Mutations in a helical minibinder against a nucleotidyl transferase domain-containing protein

The target was a nucleotidyl transferase domain-containing protein from Desulfobacterales.

Target sequence: MHAVILAGGKGTRISSIFPDIPKSMIPFQGKPLMQHQIEQLKSYDIRTIHMCLGYLSDSITDHFGSGIKYGVELDYEIETTPQGTAGSLYLLKDRLTKDFLVINGDIIFNVNLYNLFDYHRQKAGIATLTTHINPNPLDSDLVETNKDDKVTNIHIRPHASDLDTSFYANAGISIFTPKLFDYVQPNKKQNIEKHLVSAMIKDNQPIFAYQTDEYIHDTGTVERYHQVVQDLMNGKLQFY

Starting minibinder: MEEELEELERLFNIVFEIFVSLYEYFTELLEKADDEGDREEIRRLMRELIRIYFALEEVFVRRYKELRERRRRR

The two are predicted to dock like this:
């Protein structure tokens, strides 16, 4: 299984507290967030990791190099012109010829990826979206499913004030098949969820939700950063 | 042992609130500064404040884990 880390866009803002540090490089216990992601992926036998980077790439590439120190092969795709998350991923299409894992670069997690892989194989969908209860549901895309966990709708931010926020949130860990690339439109700036996942849902494609209580947390605000540190202290989060 | 863990967590929360307050204070000074030399010095202090915070965070998390691990061994 190949993995892709999406760290190229202006994702969720951590507040102005860490403006000179790329969001994926904010340290937890002395290690960059992205290093924790790489080490966890390696622990599930993922040895090839594609990194979609944007304008702040030098500090990342200087830190990680080829990935040999971490027991992985890092393949960097550095965007000079913003193309949206779908465009960034599309640059990898000739290298992503089998099912692949996609991870947002601003989340910290402890998920049993073998259970996710088995679920994706059993459901045989063209995509699997990891979902969870998010304490901040208005900050996430919200996923609607039927009784068999097939995704029937995705509610893209920003949300209307009357939206039912009881839906599970897209957690930023997904498996896609290469059929995803059939939904990329040339010369358009596209987002994976807003444009590609939405289009696949409209085509009635088999997309499934993997609902989990495992640890997944974004680090986009000062409060959220602090919560993750507290979770490290109290053992809710443990690094591999 | 549980009281020691709760006290350490409380102390870290205080340190975190102090850090946020100091960072906000320097941010306001930076916005009001007229001189680029002064702005550069304020930015340098803010970077040092961030380094100090991360060092403290590492100390607190390490100590908390040591105390929690002693509880589990018993």

Every gain, loss and neutral result below, like every structure, was estimated by computation and not measured.

(1) The first design carried Y64->A in binder helix 2, where the tyrosine had rested against target M233 and N234. It ranked far higher than the starting sequence and became the incumbent. The alanine kept only the M233 contact, and binder K65 lost its hydrogen bond to target Q29. Helix 1, however, engaged more fully: binder L8 reached target M233, binder E9 made a backbone hydrogen bond with target Q230, and binder F16 met target E223. The bulky ring had probably kept the binder from settling closely around M233.

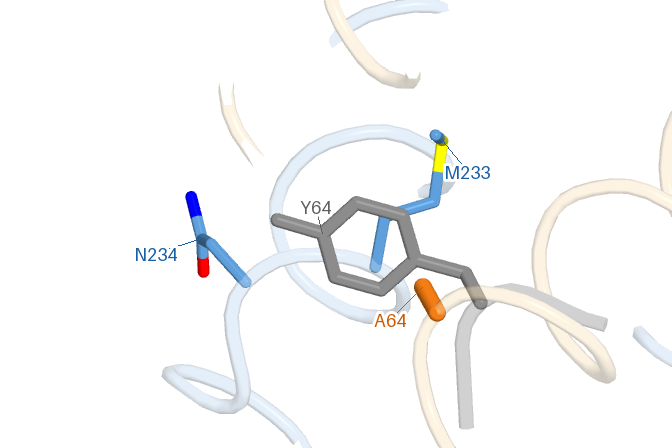
Y64->A beside target M233 and N234, with the old side chain in gray, the new one in orange and target residues in blue. Throughout, dashed lines are the polar contacts of just the one model drawn; a bond that most other predictions lack is treated as absent in the text.

(2) M46->Q + E58->Q + R71->M altered helix 2, where E58 lay against target Q29 and the other two residues had no lasting contact with the target. Predicted affinity was higher, and all three mutations were carried forward. Q58 stayed against target Q29, while Q46 and M71 formed no steady contact. Binder F16 exchanged target E223 for I17 and Y225, and binder Y23 gained target P19. Binder E9 lost its bond to target Q230, and binder F54 left target Y225. The benefit may have come from this repacking, but it could not be assigned to any one mutation.

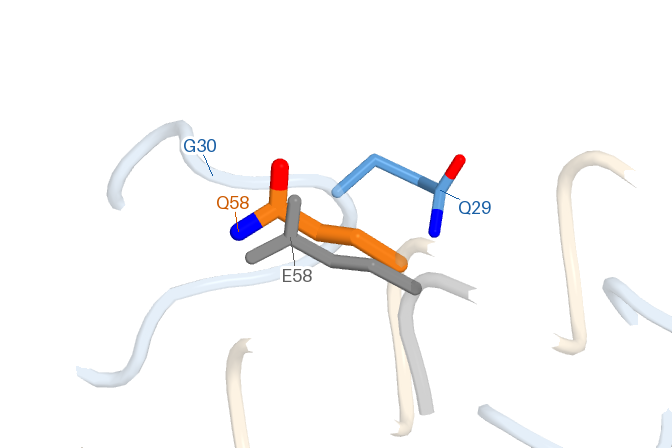
E58->Q with target Q29 and G30.

(3) L5->F replaced a leucine near the start of helix 1 that only grazed target M233. The design ranked about level with the incumbent, which was retained. The phenylalanine did lie against target M233 and N234, so extra packing at this edge of the site apparently added little.

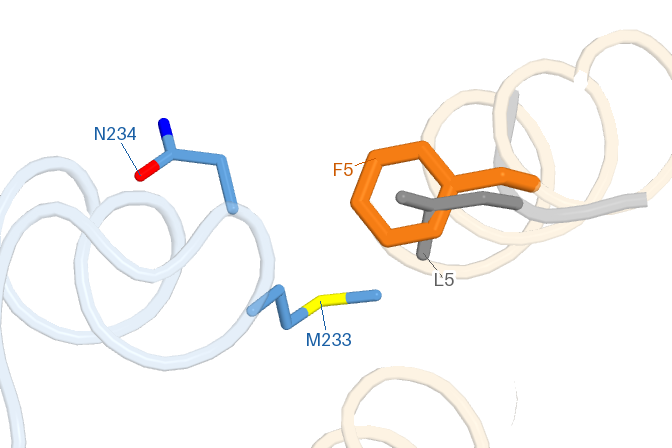
L5->F with target M233 and N234.

(4) E9->M + Y23->Q changed two helix 1 residues: E9 had touched target M233, and Y23 had covered target S16, I17 and P19. The pair was predicted to stabilize the complex, and this design became the incumbent. M9 lay against target Q230 and M233, while Q23 touched target I17 and hydrogen bonded to its backbone. Binder T27 gained a bond to the backbone of target S16, and binder V20 and I50 reached target V222 and P19, respectively. Methionine plausibly suited the nonpolar M233 better than a carboxylate did, and glutamine offered an amide to accessible backbone, although neither mutation was tested alone.

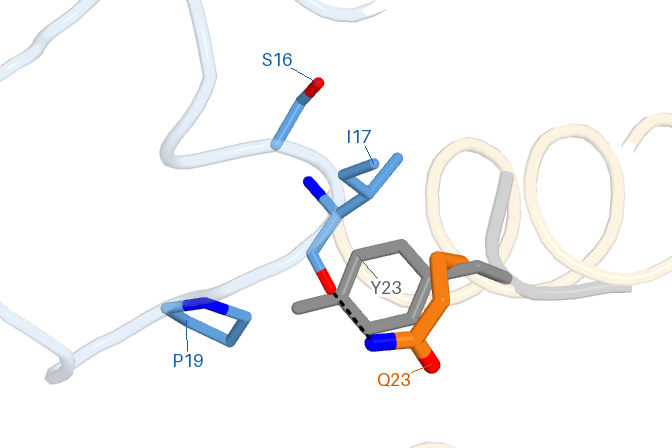
Y23->Q with target S16, I17 and P19.

(5) M9->L + V20->A also fell in helix 1, where M9 contacted target Q230 and M233 and V20 contacted target I17 and V222. Predicted affinity was essentially unchanged, and the incumbent stood. L9 kept only M233, and A20 scarcely reached either former partner. The packing given up therefore seemed dispensable, unless the two mutations offset each other.

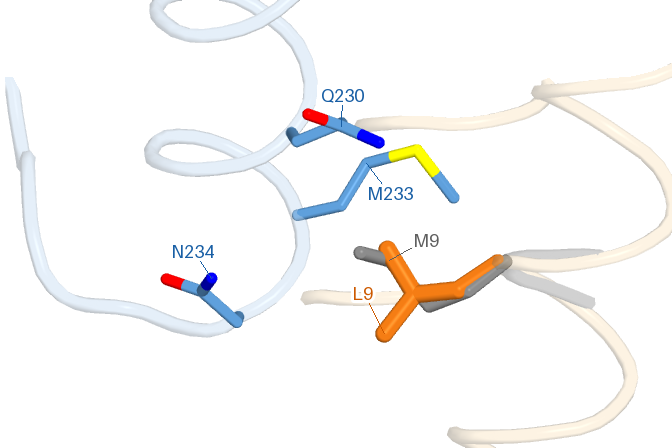
M9->L with target Q230, M233 and N234.

(6) F60->M replaced a helix 2 ring that leaned on target M233. The calculation showed no clear preference, and the mutation was not kept. M60 only brushed target M233, binder E57 lost target V229, and binder M9 gained target N234. An aromatic ring at position 60 did not appear essential.

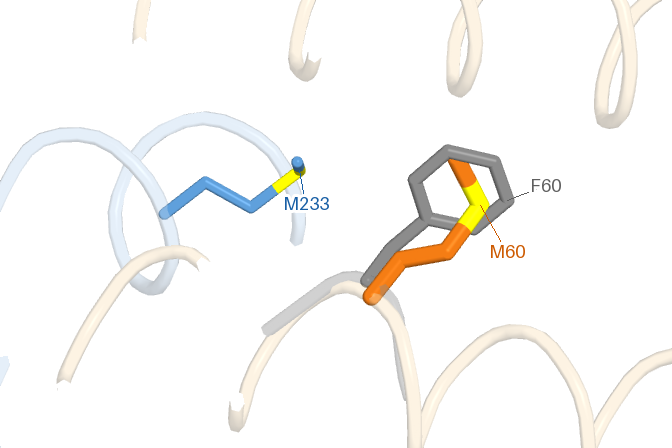
F60->M with target M233.

(7) F12->V + F60->Y involved both helices. F12, in helix 1, had spanned target H226, V229 and M233, and F60 had shared M233. The design ranked lower than the incumbent. V12 and Y60 each touched only M233. Binder Y53 lost its contact with target F18 and its hydrogen bond to target Y225, while binder M9 gained target N234. Valine was probably too short to fill the space over V229, but the added hydroxyl at position 60 could also have contributed.

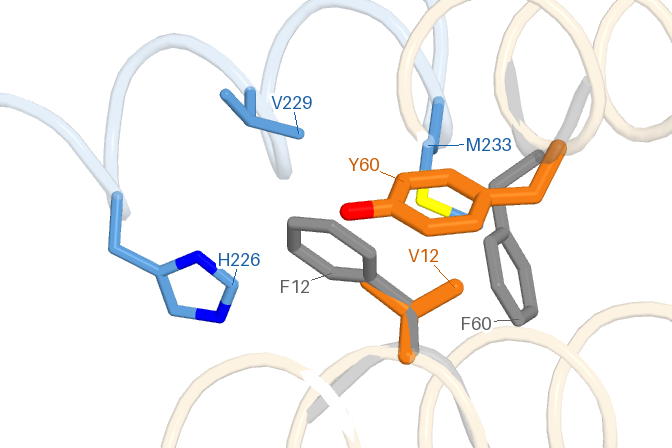
F12->V + F60->Y with target H226, V229 and M233.

(8) The next design combined F12->I + Q46->Y + E57->Y. F12 had covered target H226, V229 and M233. In helix 2, Q46 had just skirted target S16 and P19, while E57 had touched target V229 and hydrogen bonded to the backbone and side chain of target Q29. The combination was strongly disfavored by the calculation and was discarded. I12 no longer reached V229, and Y46 settled on target I17. Y57 gave up Q29 to lie against target Y225, H226 and V229, bonding to H226. Other contacts rearranged as well: binder F16 and F19 lost target Y225 and F18, respectively, and binder R47 formed a salt bridge with target D20. The new contacts apparently did not make up for the lost Q29 bonds and nonpolar packing, though the share of each mutation was unresolved.

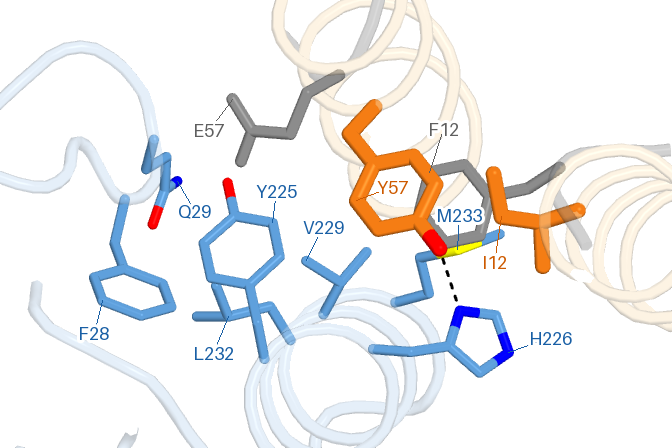
E57->Y + F12->I among target residues including Q29, Y225, H226, V229 and M233.

(9) A64->V added two methyl groups to the helix 2 alanine that sat against target M233. The mutation was predicted to destabilize the complex, so alanine stayed. V64 still touched M233, as binder V61 now did, but binder L8, M9 and F12 lost target M233, Q230 and H226, respectively. Together with design 1, this suggested that even modest bulk at position 64 held helix 1 away from the target.

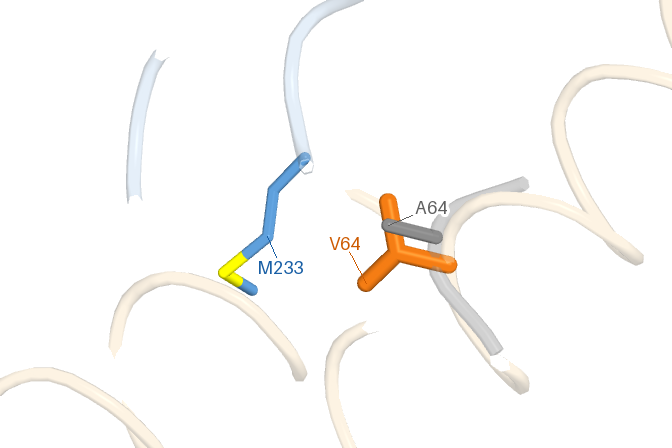
A64->V with target M233.

(10) F12->M put a flexible chain in place of the helix 1 ring lying over target H226, V229 and M233. The predicted effect was neutral, and the incumbent remained. M12 kept V229 and M233 but not H226, while binder M9, I50 and V61 gained target N234, I21 and M233, respectively. Unlike the branched valine and isoleucine of designs 7 and 8, methionine still reached V229, which suggested that reach mattered more here than aromaticity.

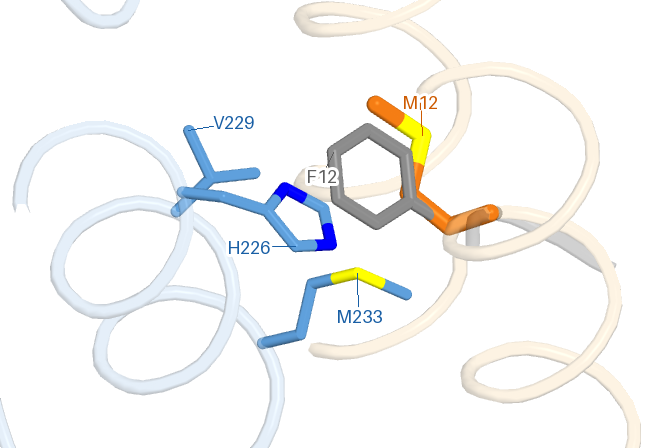
F12->M with target H226, V229 and M233.

(11) N13->D introduced a charge at a helix 1 asparagine that rested on target H226 and hydrogen bonded to both H226 and Q230. It was expected neither to help nor to hurt and was not adopted. D13 preserved all these interactions, and binder M9 gained target N234. Aspartate has nearly the same shape as asparagine and also accepts hydrogen bonds, which probably explained the tolerance.

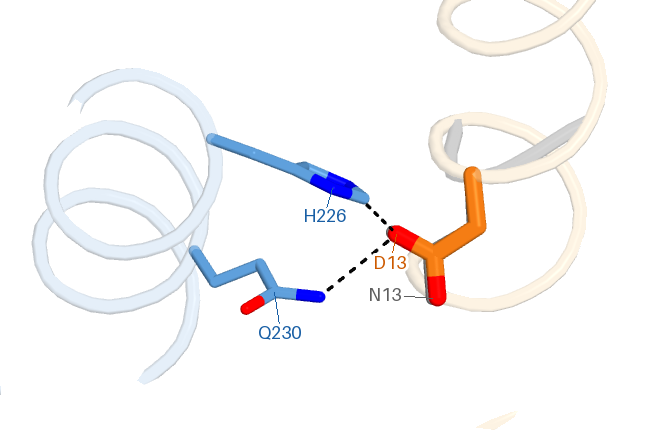
N13->D with target H226 and Q230.

(12) S21->A removed the hydroxyl of a helix 1 serine that had no persistent target contact. The design ranked alongside the incumbent and did not replace it. The alanine likewise stayed clear of the target, and its greater helix propensity brought no evident benefit.

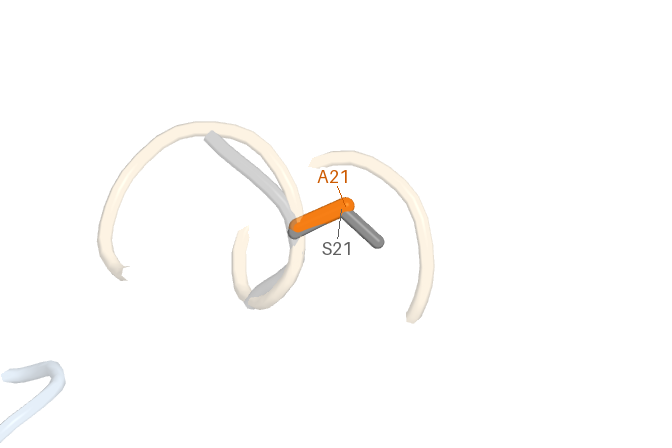
S21->A, with no target residue near enough to be drawn.

(13) N13->D + E24->Q + A64->K spanned both helices. N13 had bonded to target H226 and Q230, E24 in helix 1 had lightly touched target S16 and I17, and A64 had sat against target M233. Predicted affinity was much lower, and the incumbent was kept. D13 bonded only to H226, and Q24 remained peripheral. K64 touched M233 and bonded to the backbone of target L232, yet binder L8, M9 and F12 lost the same contacts as in design 9, despite some new packing elsewhere. Because N13->D alone had been neutral, bulk at position 64 was the likeliest cause, although the lysine was not tested separately.

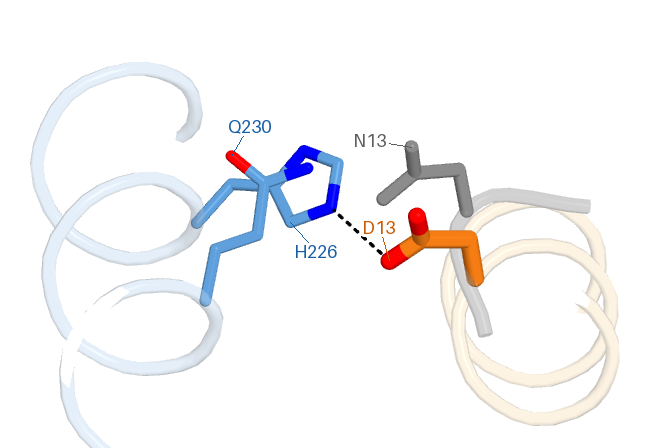
N13->D with target residues H226 and Q230.

(14) F16->I replaced a helix 1 ring that bridged target I17 and the target helix bearing V222, Y225 and H226. The mutation was expected to hurt binding and was dropped. I16 retained only H226. Binder M9, F12 and Y53 lost target Q230, H226 and F18, respectively, although binder M9 and V61 gained target N234 and M233. Hydrophobicity alone seemed insufficient, since the shorter, branched side chain did not span both parts of the site.

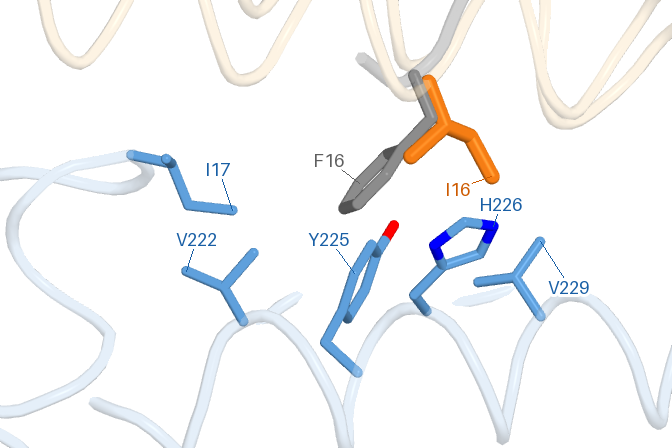
F16->I with target I17, V222, Y225, H226 and V229.

(15) Q23->N + E57->K + R68->K changed three hydrogen bonding residues. Q23 had bonded to the backbone of target I17, and E57 to target Q29. R68, late in helix 2, had bonded to the backbone of target L232 and M233 while lying along N234 and G235. The design ranked far lower than the incumbent. The binder shifted on the target, and its L8, F16 and F19 lost target M233, Y225 and F18, respectively, as other contacts formed. N23 merely grazed target S16, K57 left Q29 to bond with target Y225, and K68 kept the backbone bonds without the packing. Charge reversal at position 57 was a plausible cause, since lysine cannot accept hydrogen bonds as glutamate does, but the other two mutations may have shared the cost.

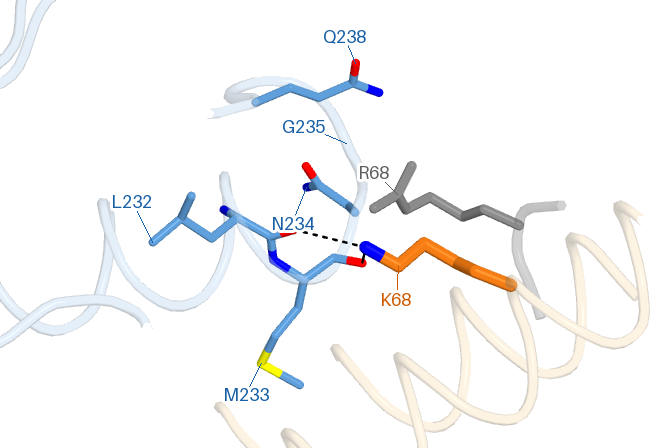
R68->K with target L232, M233, N234, G235 and Q238.

(16) E4->Q neutralized a glutamate early in helix 1 that made no sustained contact with the target. Predicted affinity stayed about the same, and the incumbent was unchanged. Q4 did not engage the target either, consistent with a position outside the interface.

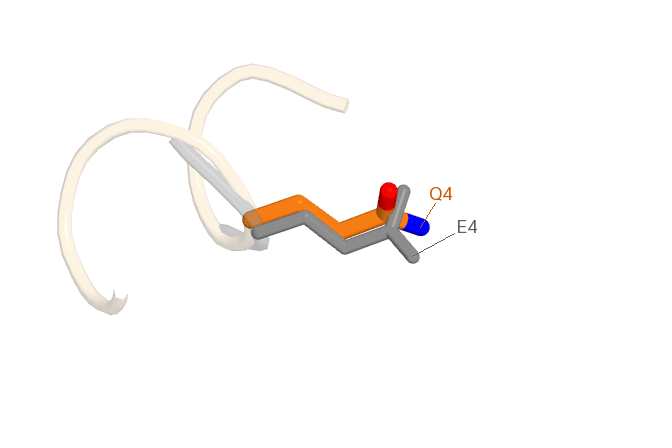
E4->Q, with no target residue close enough to be shown.

The best design overall was design 4, which carried E9->M + Y23->Q + M46->Q + E58->Q + Y64->A + R71->M. It ranked far higher than the starting minibinder, and its interface was predicted with confidence.

Final sequence: MEEELEELMRLFNIVFEIFVSLQEYFTELLEKADDEGDREEIRRLQRELIRIYFALEQVFVRRAKELRERMRRR

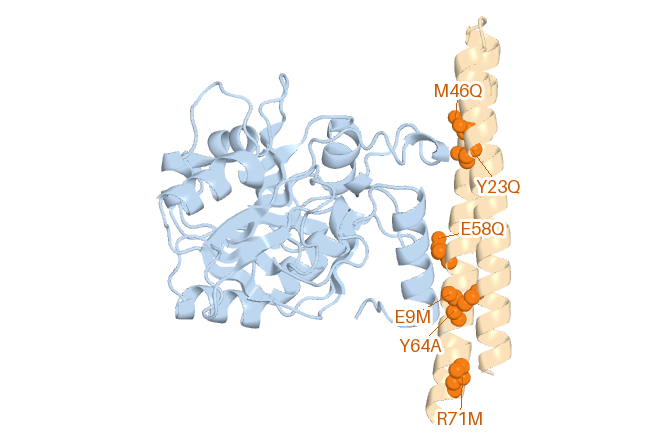
The whole final complex, with the target in pale blue, the binder in pale orange and side chains that differ from the start as orange spheres.

The predictions favored a binder that laid nonpolar side chains across two target patches, the helix from V222 to M233 and the segment from I17 to P19. Binder L8, M9, F12, F60 and A64 surrounded target M233, while binder F19, I50, Y53 and F54 covered target F18. The clearest preferences were for a small residue at binder position 64, where alanine outranked tyrosine and valine, and for phenylalanine over isoleucine at position 16, which joined the patches. Position 12 appeared to need a nonpolar side chain that reached target V229, either phenylalanine or methionine. Position 60 tolerated methionine, and positions 9 and 20 jointly tolerated leucine and alanine.

Around this core, the favored design made hydrogen bonds from binder E57 to target Q29, from binder Y53 to target Y225, and from binder Q23, T27 and R68 to the target backbone. Support for E57, Q23 and R68 came only from combined mutations, and Y53 and T27 were never varied. Either asparagine or aspartate at binder position 13 could engage target H226 and Q230, and the mutations at positions 4, 5 and 21 offered no predicted gain. The calculations argued against bulk at position 64 and isoleucine at 16 and, less certainly, against short branched residues at 12 or replacements at 57 that gave up the bonds to target Q29.